# Editing a minibinder against methylated-DNA--[protein]-cysteine S-methyltransferase

The target was methylated-DNA--[protein]-cysteine S-methyltransferase from Methylacidiphilum.

Target sequence: MDSLISERDEKMTPVFSESALGPVQVVLLDGLPLELKRIDPKTPRLSELIEDSRRRFPLLFEQLYRTLVEGEIYFQQLHLERLPSFYKRVLQRVKTIPKGTVKNYGEIATEIGSPHGSRAVGSALARNPLPLLIPCHRVVKKDGAIGSFSMGGSTLKAKLLEKEGIILAKNHKFWIKQQGT

Starting binder sequence: MEKYGGKDSPVYKFLEKFLKDEEVRREILEFIRELEESGENEVDIIVEDNGEEYLVKIIPYKSPSGKRMVLIIAYSADYLEFVAGRVLELKKE

Predicted complex (target, then binder):
Amino acid sequence: MDSLISERDEKMTPVFSESALGPVQVVLLDGLPLELKRIDPKTPRLSELIEDSRRRFPLLFEQLYRTLVEGEIYFQQLHLERLPSFYKRVLQRVKTIPKGTVKNYGEIATEIGSPHGSRAVGSALARNPLPLLIPCHRVVKKDGAIGSFSMGGSTLKAKLLEKEGIILAKNHKFWIKQQGT
Amino acid sequence: MEKYGGKDSPVYKFLEKFLKDEEVRREILEFIRELEESGENEVDIIVEDNGEEYLVKIIPYKSPSGKRMVLIIAYSADYLEFVAGRVLELKKE
Repeated sequence: MDSLISERDEKMTPVFSESALGPVQVVLLDGLPLELKRIDPKTPRLSELIEDSRRRFPLLFEQLYRTLVEGEIYFQQLHLERLPSFYKRVLQRVKTIPKGTVKNYGEIATEIGSPHGSRAVGSALARNPLPLLIPCHRVVKKDGAIGSFSMGGSTLKAKLLEKEGIILAKNHKFWIKQQGT
Repeated sequence: MEKYGGKDSPVYKFLEKFLKDEEVRREILEFIRELEESGENEVDIIVEDNGEEYLVKIIPYKSPSGKRMVLIIAYSADYLEFVAGRVLELKKE
């Protein structure tokens, strides 16, 4: 028989921030980002929640702001242990894609040692608990199609990529404009 | 923030009350068993308490040391605002 026992004194705390996609909530577990959700901009007292977060966690709030708003890569450790091992490998690789660049699903699959696993990479990205912090929007299809995005679909993904300097073709397809080409 | 950190806050006490109920604990164990059988990673349930609805996510996993764990995290249903969370160990008797 199973039972639920032995709770650790672990603390979960929400931190509210702006992001490139509007306001978000990041839940921390033991100080590490655990889960990110977009929140309705009409949420009551949202401005106060964001200001309280800045006051309570000034260093973390600045790091979140630079990542979530400006697209920089700051977080070395994220709380991902609940995810399957393959998903963790995908998400850790994707975490390192710089702003203004993209990779395709096949490139990610090859880099994690599963060169035929492009579909499985897509499944892992659909389960990304930390969009923007793990920039899954920077993973696109090889043929130039944008692909899916769990935080609001391909339209929002396209807008994110444009803000990051990716040049999009008609019908929300894109190509990467490289410096000096 | 007082509503997330205060011990007398109704929000802080929701999950404590929820998890002390034996029927609730049995239902959570049933959900975990079903997840293990189906191979799904989590279950989301809606819980009502005092006229308020909460989205409760139940996520079993293995710790780095191999212990069977359960992440339970609750959000308000209205705006999906974080309410409370717990990490529990799942043991066989």

All structures and binding changes were predicted, not measured, with outcomes reflecting how a model rated each variant's interface.

## Y61F and E93S

The Y61F, E93S mutant ranked lower than the starting design, which remained the baseline. Binder Y61, in strand 2, had rested against target E81 and R82, while the terminal E93 had shared a backbone hydrogen bond with target M1. The edits removed a hydroxyl and a negative charge, but the mutant could not be placed reliably on the target, so contacts could not explain the drop.

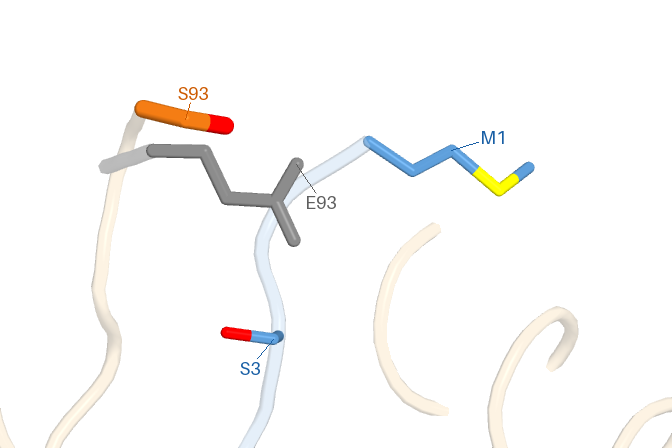
E93S beside target M1 and S3, with the old side chain gray, the new one orange and target residues blue. Dashes in these pictures mark polar contacts in a single prediction; the text follows the consensus of the predictions, so the two can differ.

## A77K and L80P

Together, the loop edits A77K and L80P scored above the baseline and were carried forward. Neither residue at binder position 77 held a lasting contact. P80 kept the backbone hydrogen bond to target Q25 and added packing against target F16 and T43. Proline may have stiffened the loop while offering a compact nonpolar surface, although its effect was not isolated.

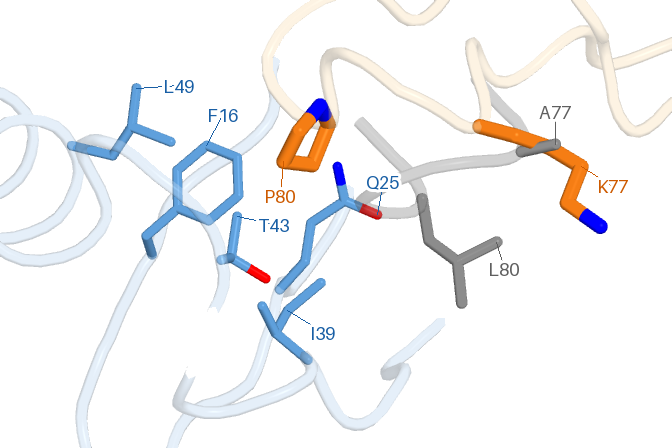
L80P and A77K with target F16, Q25, I39, T43 and L49, the old binder overlaid on the new pose.

## R86I and V87T

R86I with V87T, both in strand 4, ranked higher and became the baseline. Binder position 86 gave up salt bridges to target E7 and D9, retaining only packing against E7. T87 preserved valine's backbone pairing with target R8 and added a hydrogen bond to target E10. Threonine has valine's strand-favoring branched shape plus a hydroxyl, which plausibly suited this acidic stretch.

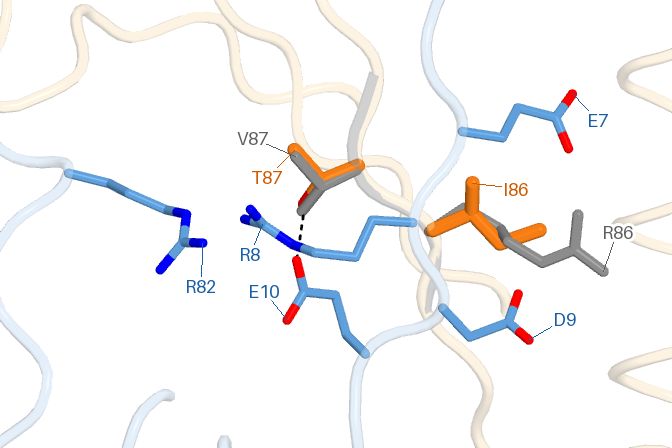
V87T and R86I among target E7, R8, D9, E10 and R82.

## E16K, F18Y and N41P

The mutant carrying E16K, F18Y and N41P scored above the baseline, and all three edits were kept. In binder helix 1, charge reversal gave the previously unengaged position 16 a salt bridge to target E7, while position 18 stayed out of the interface. Binder loop residue N41 had only grazed the target, whereas P41 settled against target P84, Y87 and R127. Either the charge pair or the ring packing could have helped.

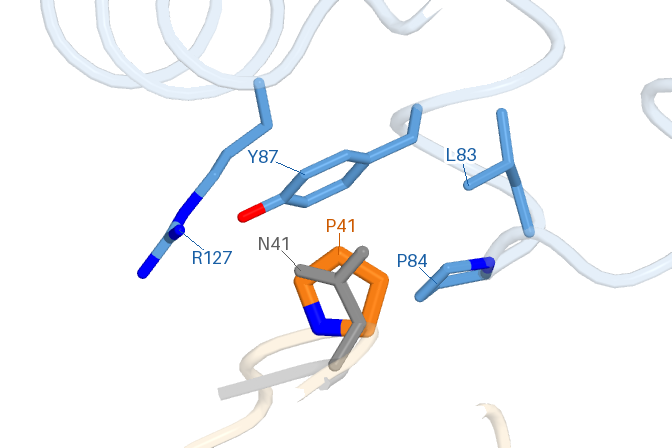
N41P beside target L83, P84, Y87 and R127.

## L29Q, E40W and E81N

Combining L29Q, E40W and E81N gave a lower-ranking mutant, which was set aside. In binder helix 2, Q29 replaced packing against target S3 with a hydrogen bond. The loop residues W40 and N81 still touched the target, but the glutamates' salt bridges to target R127 and R45, respectively, were gone. Neutral contacts apparently did not make up for the lost charge pairs.

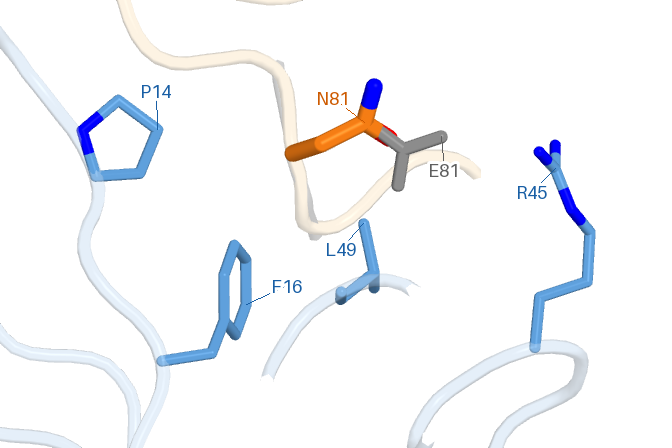
E81N with target P14, F16, R45 and L49.

## I32V and L55N

I32V with L55N ranked about level with the baseline and was not adopted. Binder position 32, in helix 2, had no stable target contact in either form, and position 55, in strand 2, merely brushed target K37 before and after. Such peripheral sites seemed to tolerate a smaller or more polar side chain.

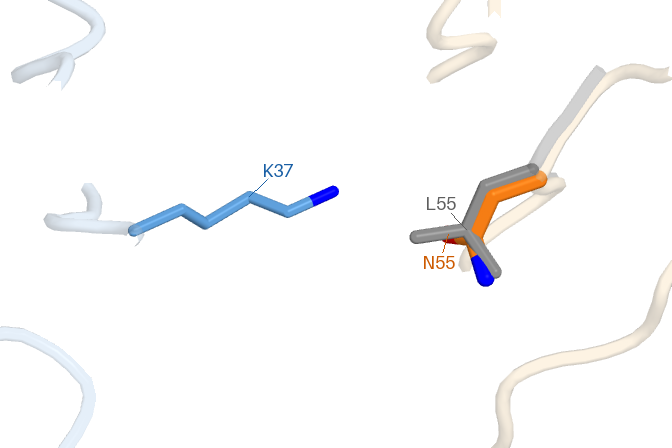
L55N near target K37.

## L55Q, Y61F and I86K

L55Q, Y61F and I86K together scored about the same as the baseline, which stood. Binder Q55 gained a hydrogen bond to target K37, and K86 formed salt bridges with target E7 and D9, which isoleucine had scarcely reached. However, F61 lacked tyrosine's hydrogen bond to target R82, and binder K3 and K16 lost their bridges to target D52 and E7. Gains and losses may have cancelled.

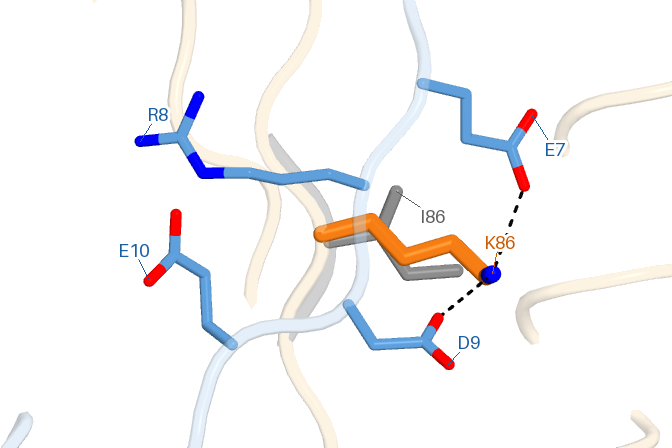
I86K alongside target E7, R8, D9 and E10.

## K16E and T87I

The K16E, T87I mutant scored far below the baseline and was dropped. Binder E16 lost the salt bridge to target E7. I87 retained backbone pairing with target R8 and packing against target E10, but had no hydroxyl to bond with that carboxylate. Both edits removed a donor from beside an acidic target loop, a likely cause of the fall, though their shares could not be separated.

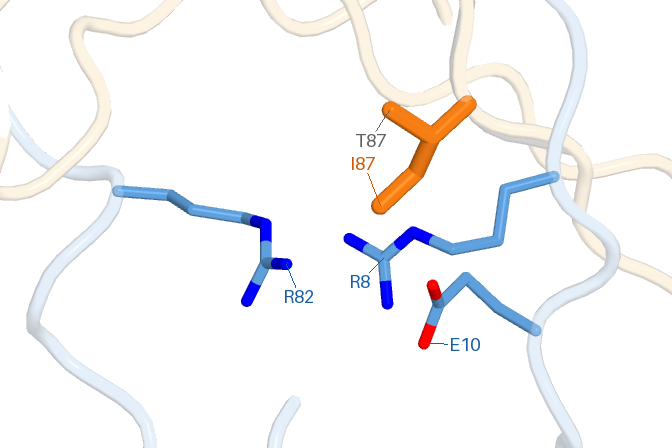
T87I with target R8, E10 and R82.

## P41I, K57T and L88K

With P41I, K57T and L88K, the design ranked lower, leaving the baseline in place. Binder I41 still met target P84 and Y87 but no longer R127. The short T57, in strand 2, lost lysine's salt bridge to target E35, and K88, in strand 4, gave up leucine's nonpolar contact with target L4. The binder also adopted a different pose, making any single loss hard to blame.

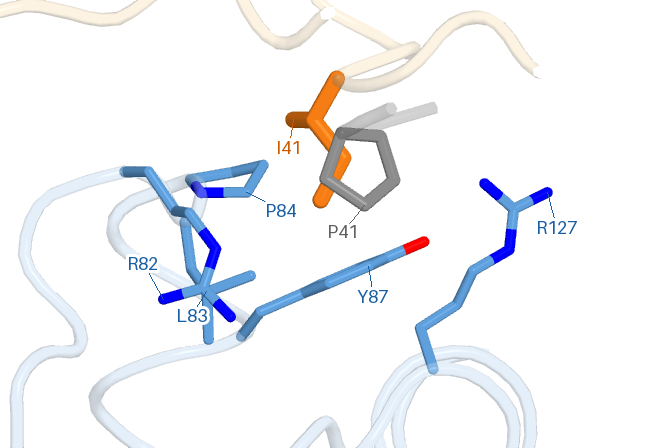
P41I near target R82, L83, P84, Y87 and R127.

## P80W and K91H

P80W plus K91H ranked far lower and was discarded. Binder W80 kept the backbone bond to target Q25 but lay against target K37 instead of F16, I39 and T43. In strand 4, H91 paired its backbone with target L4, where lysine had paired with S3. The pose shifted, suggesting that the bulky indole, the altered strand pairing or both had disturbed the fit.

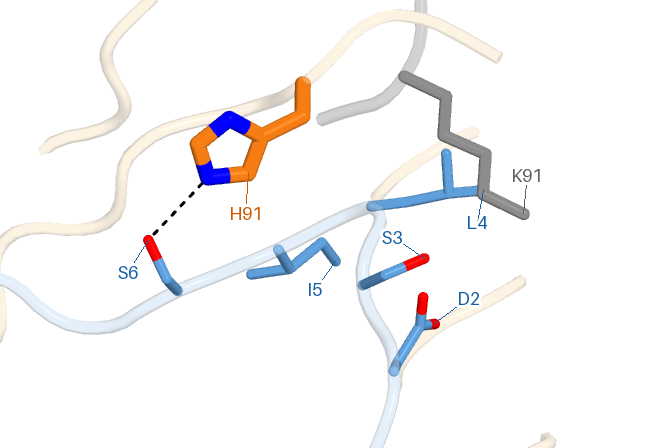
K91H along target D2, S3, L4, I5 and S6.

## E89T and K91V

The strand 4 edits E89T and K91V left the ranking essentially unchanged and were not retained. Hydrogen bonds to target S6 and D2 disappeared, yet binder T89 and V91 maintained backbone pairing with target I5 and S3, respectively, and both still leaned on I5. These branched residues favor strands, so preserving the pairing may have mattered more than keeping the charges.

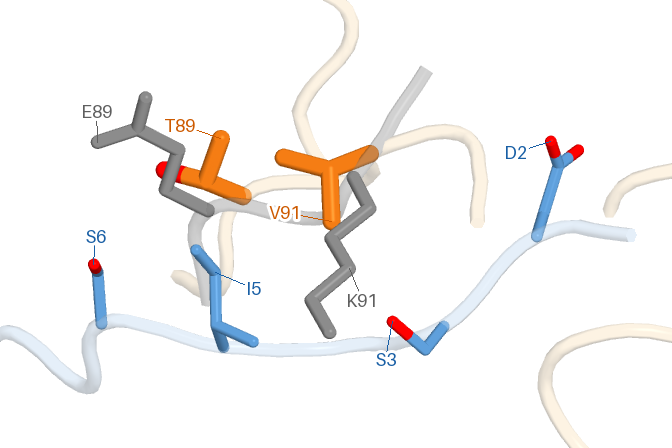
E89T and K91V with target D2, S3, I5 and S6.

## K3W and I86K

Pairing K3W with I86K put the mutant far below the baseline, and neither edit was kept. Binder loop residue K3 had formed a salt bridge with target D52, whereas tryptophan found no stable partner. K86 bridged to target D9, but binder K16 lost its bridge to target E7. Since I86K had appeared in a level-ranking mutant, K3W was the likelier cause. That mutant had lost the same bridges, however, so these losses did not explain the size of the fall.

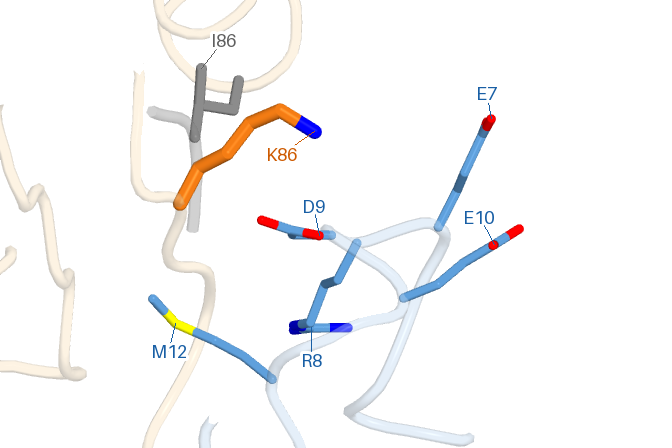
I86K near target E7, R8, D9, E10 and M12.

## Y61F and L88Q

Y61F with L88Q scored on a par with the baseline, which was retained. Binder F61 stayed against target R82 without the hydrogen bond, implying that the hydroxyl was dispensable here. Unlike the earlier lysine, Q88 preserved leucine's packing with target L4 and E7, and its amide added a hydrogen bond to E7.

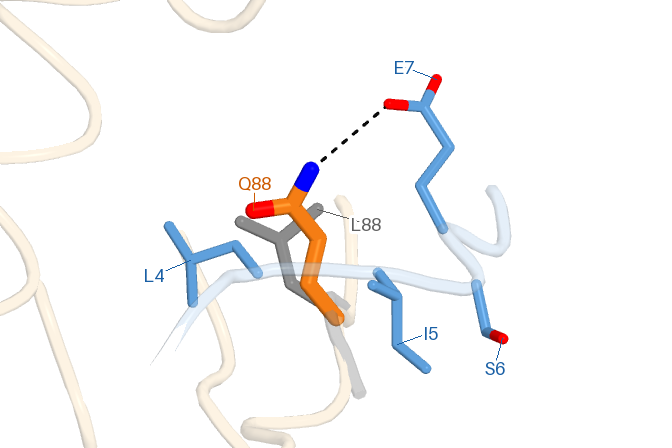
L88Q beside target L4, I5, S6 and E7.

## Y12R, R25Q and L90A

The Y12R, R25Q, L90A mutant ranked much lower and went no further. In binder helix 1, R12 exchanged tyrosine's hydrogen bond and packing with target D9 for a salt bridge to target E7. In helix 2, Q25 contacted target S3, L4 and I5 instead of M1. Position 90, in strand 4, made only glancing contact before and after. The pose shifted and salt bridges to target D52 and R127 broke, so the cost may have been spread across the interface.

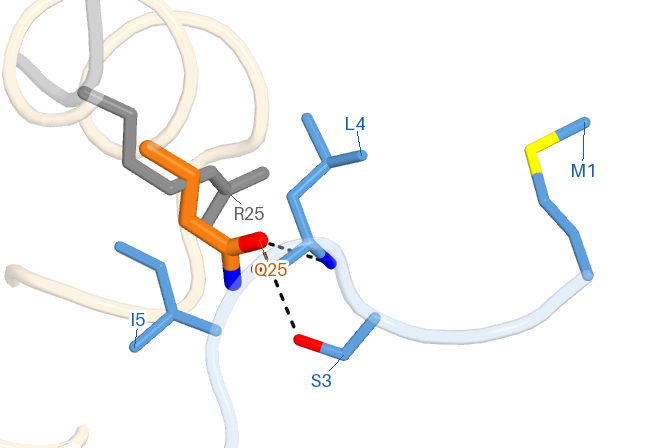
R25Q with target M1, S3, L4 and I5.

## L71E and A84L

L71E and A84L together scored far below the baseline and were rejected. Binder L71, in strand 3, had lain against target M12 and R82. Glutamate formed a salt bridge with R82 but lost the methionine contact and sat near the like charge of target E10. Position 84, in strand 4, remained in marginal contact. Repulsion and the cost of stripping water from a carboxylate may have outweighed the new bridge.

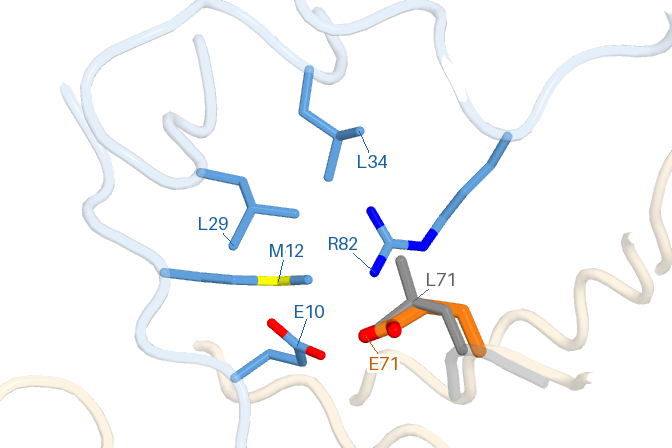
L71E among target E10, M12, L29, L34 and R82.

## K57R, I59E, P80F and E81V

A far lower ranking followed K57R, I59E, P80F and E81V, so the baseline held. In binder strand 2, E59 gained a salt bridge to target R82, while R57 kept the bridge to target E35 but approached the positive target residues K37 and R82. Binder F80 lost proline's packing, and V81 lost contact with target R45 and L49. The pose shifted, as it had with P80W, consistent with a poor fit for large aromatics at position 80, although neither was tested alone.

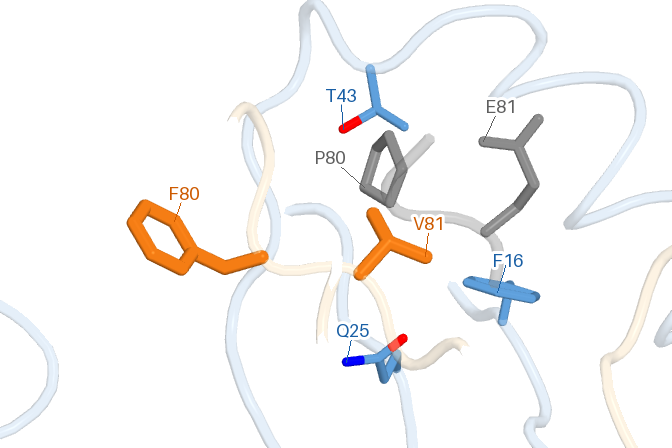
P80F and E81V with target F16, Q25 and T43, the old binder overlaid on the new pose.

## V24S, E42D, I46D and D78E

The V24S, E42D, I46D, D78E mutant ranked higher and became the baseline. Binder positions 24 in helix 2, 46 in strand 1 and 78 in a loop had no persistent target contact before or after. In strand 1, E42 had sat near the like charge of target E35, whereas the shorter D42 engaged target R127 through a salt bridge and a backbone hydrogen bond. Trading repulsion for attraction was the most plausible explanation, though indirect effects of the other edits remained possible.

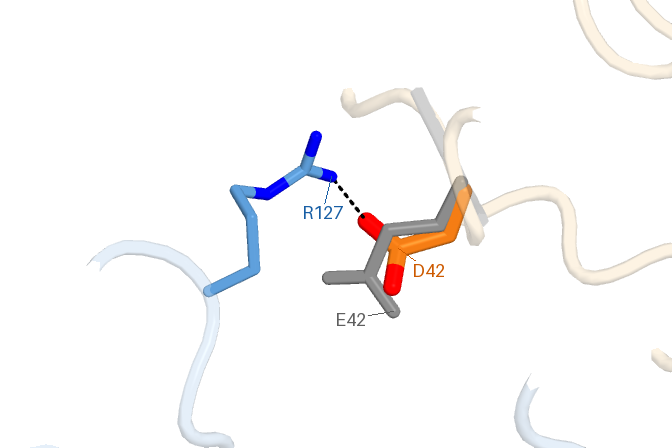
E42D beside target R127.

## E81I, I86W, L90W and K91A

E81I, I86W, L90W and K91A jointly scored far below the new baseline and were not kept. Binder I81 touched target F16, I39 and T43 but lost the salt bridge to target R45. Along strand 4, W86 only skimmed target E7 and M12, W90 lost target L4, and A91 no longer paired with target S3. The pose shifted, perhaps because the paired strands could not accommodate the tryptophans.

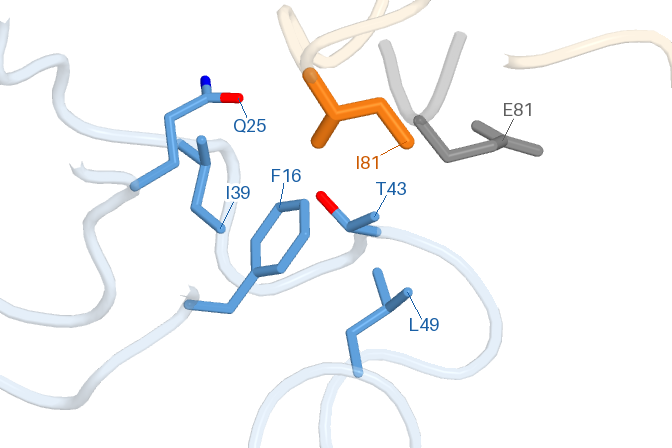
E81I with target F16, Q25, I39, T43 and L49, the old binder overlaid on the new pose.

## The final design and what the predictions favored

The best design was the V24S, E42D, I46D, D78E mutant, which also inherited E16K, F18Y, N41P, A77K, L80P, R86I and V87T. It ranked far higher than the start, and its interface was predicted with confidence.

Final binder sequence: MEKYGGKDSPVYKFLKKYLKDEESRREILEFIRELEESGEPDVDIDVEDNGEEYLVKIIPYKSPSGKRMVLIIAYSKEYPEFVAGITLELKKE

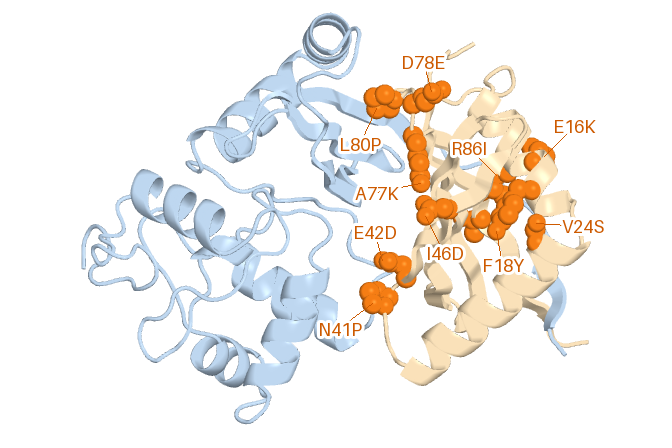
The final complex, with the target pale blue, the binder pale orange and side chains changed from the start as orange spheres.

The predictions favored a binder whose residues 85 to 93 paired backbone to backbone with the target's N-terminal segment. Along it, they favored a hydroxyl at binder position 87 for target E10 and medium-sized side chains at 88 and 90 against target L4. Compact prolines at binder positions 41 and 80 suited the patches around target Y87 and F16, and leucine suited position 71.

Around these contacts, the predictions favored matched charges: lysines at binder positions 16 and 57 for target E7 and E35, acids at 40 and 42 for target R127, and glutamate at 81 for target R45. Binder Y4 and Y12 supplied hydrogen bonds to target D52 and D9.

The changes to avoid, all inferred from combined edits, were large aromatics at binder positions 3, 80, 86 and 90, an acid at 71, and removal of those matched charges. A new salt bridge did not ensure better predicted binding, especially when existing contacts were lost or the pose moved.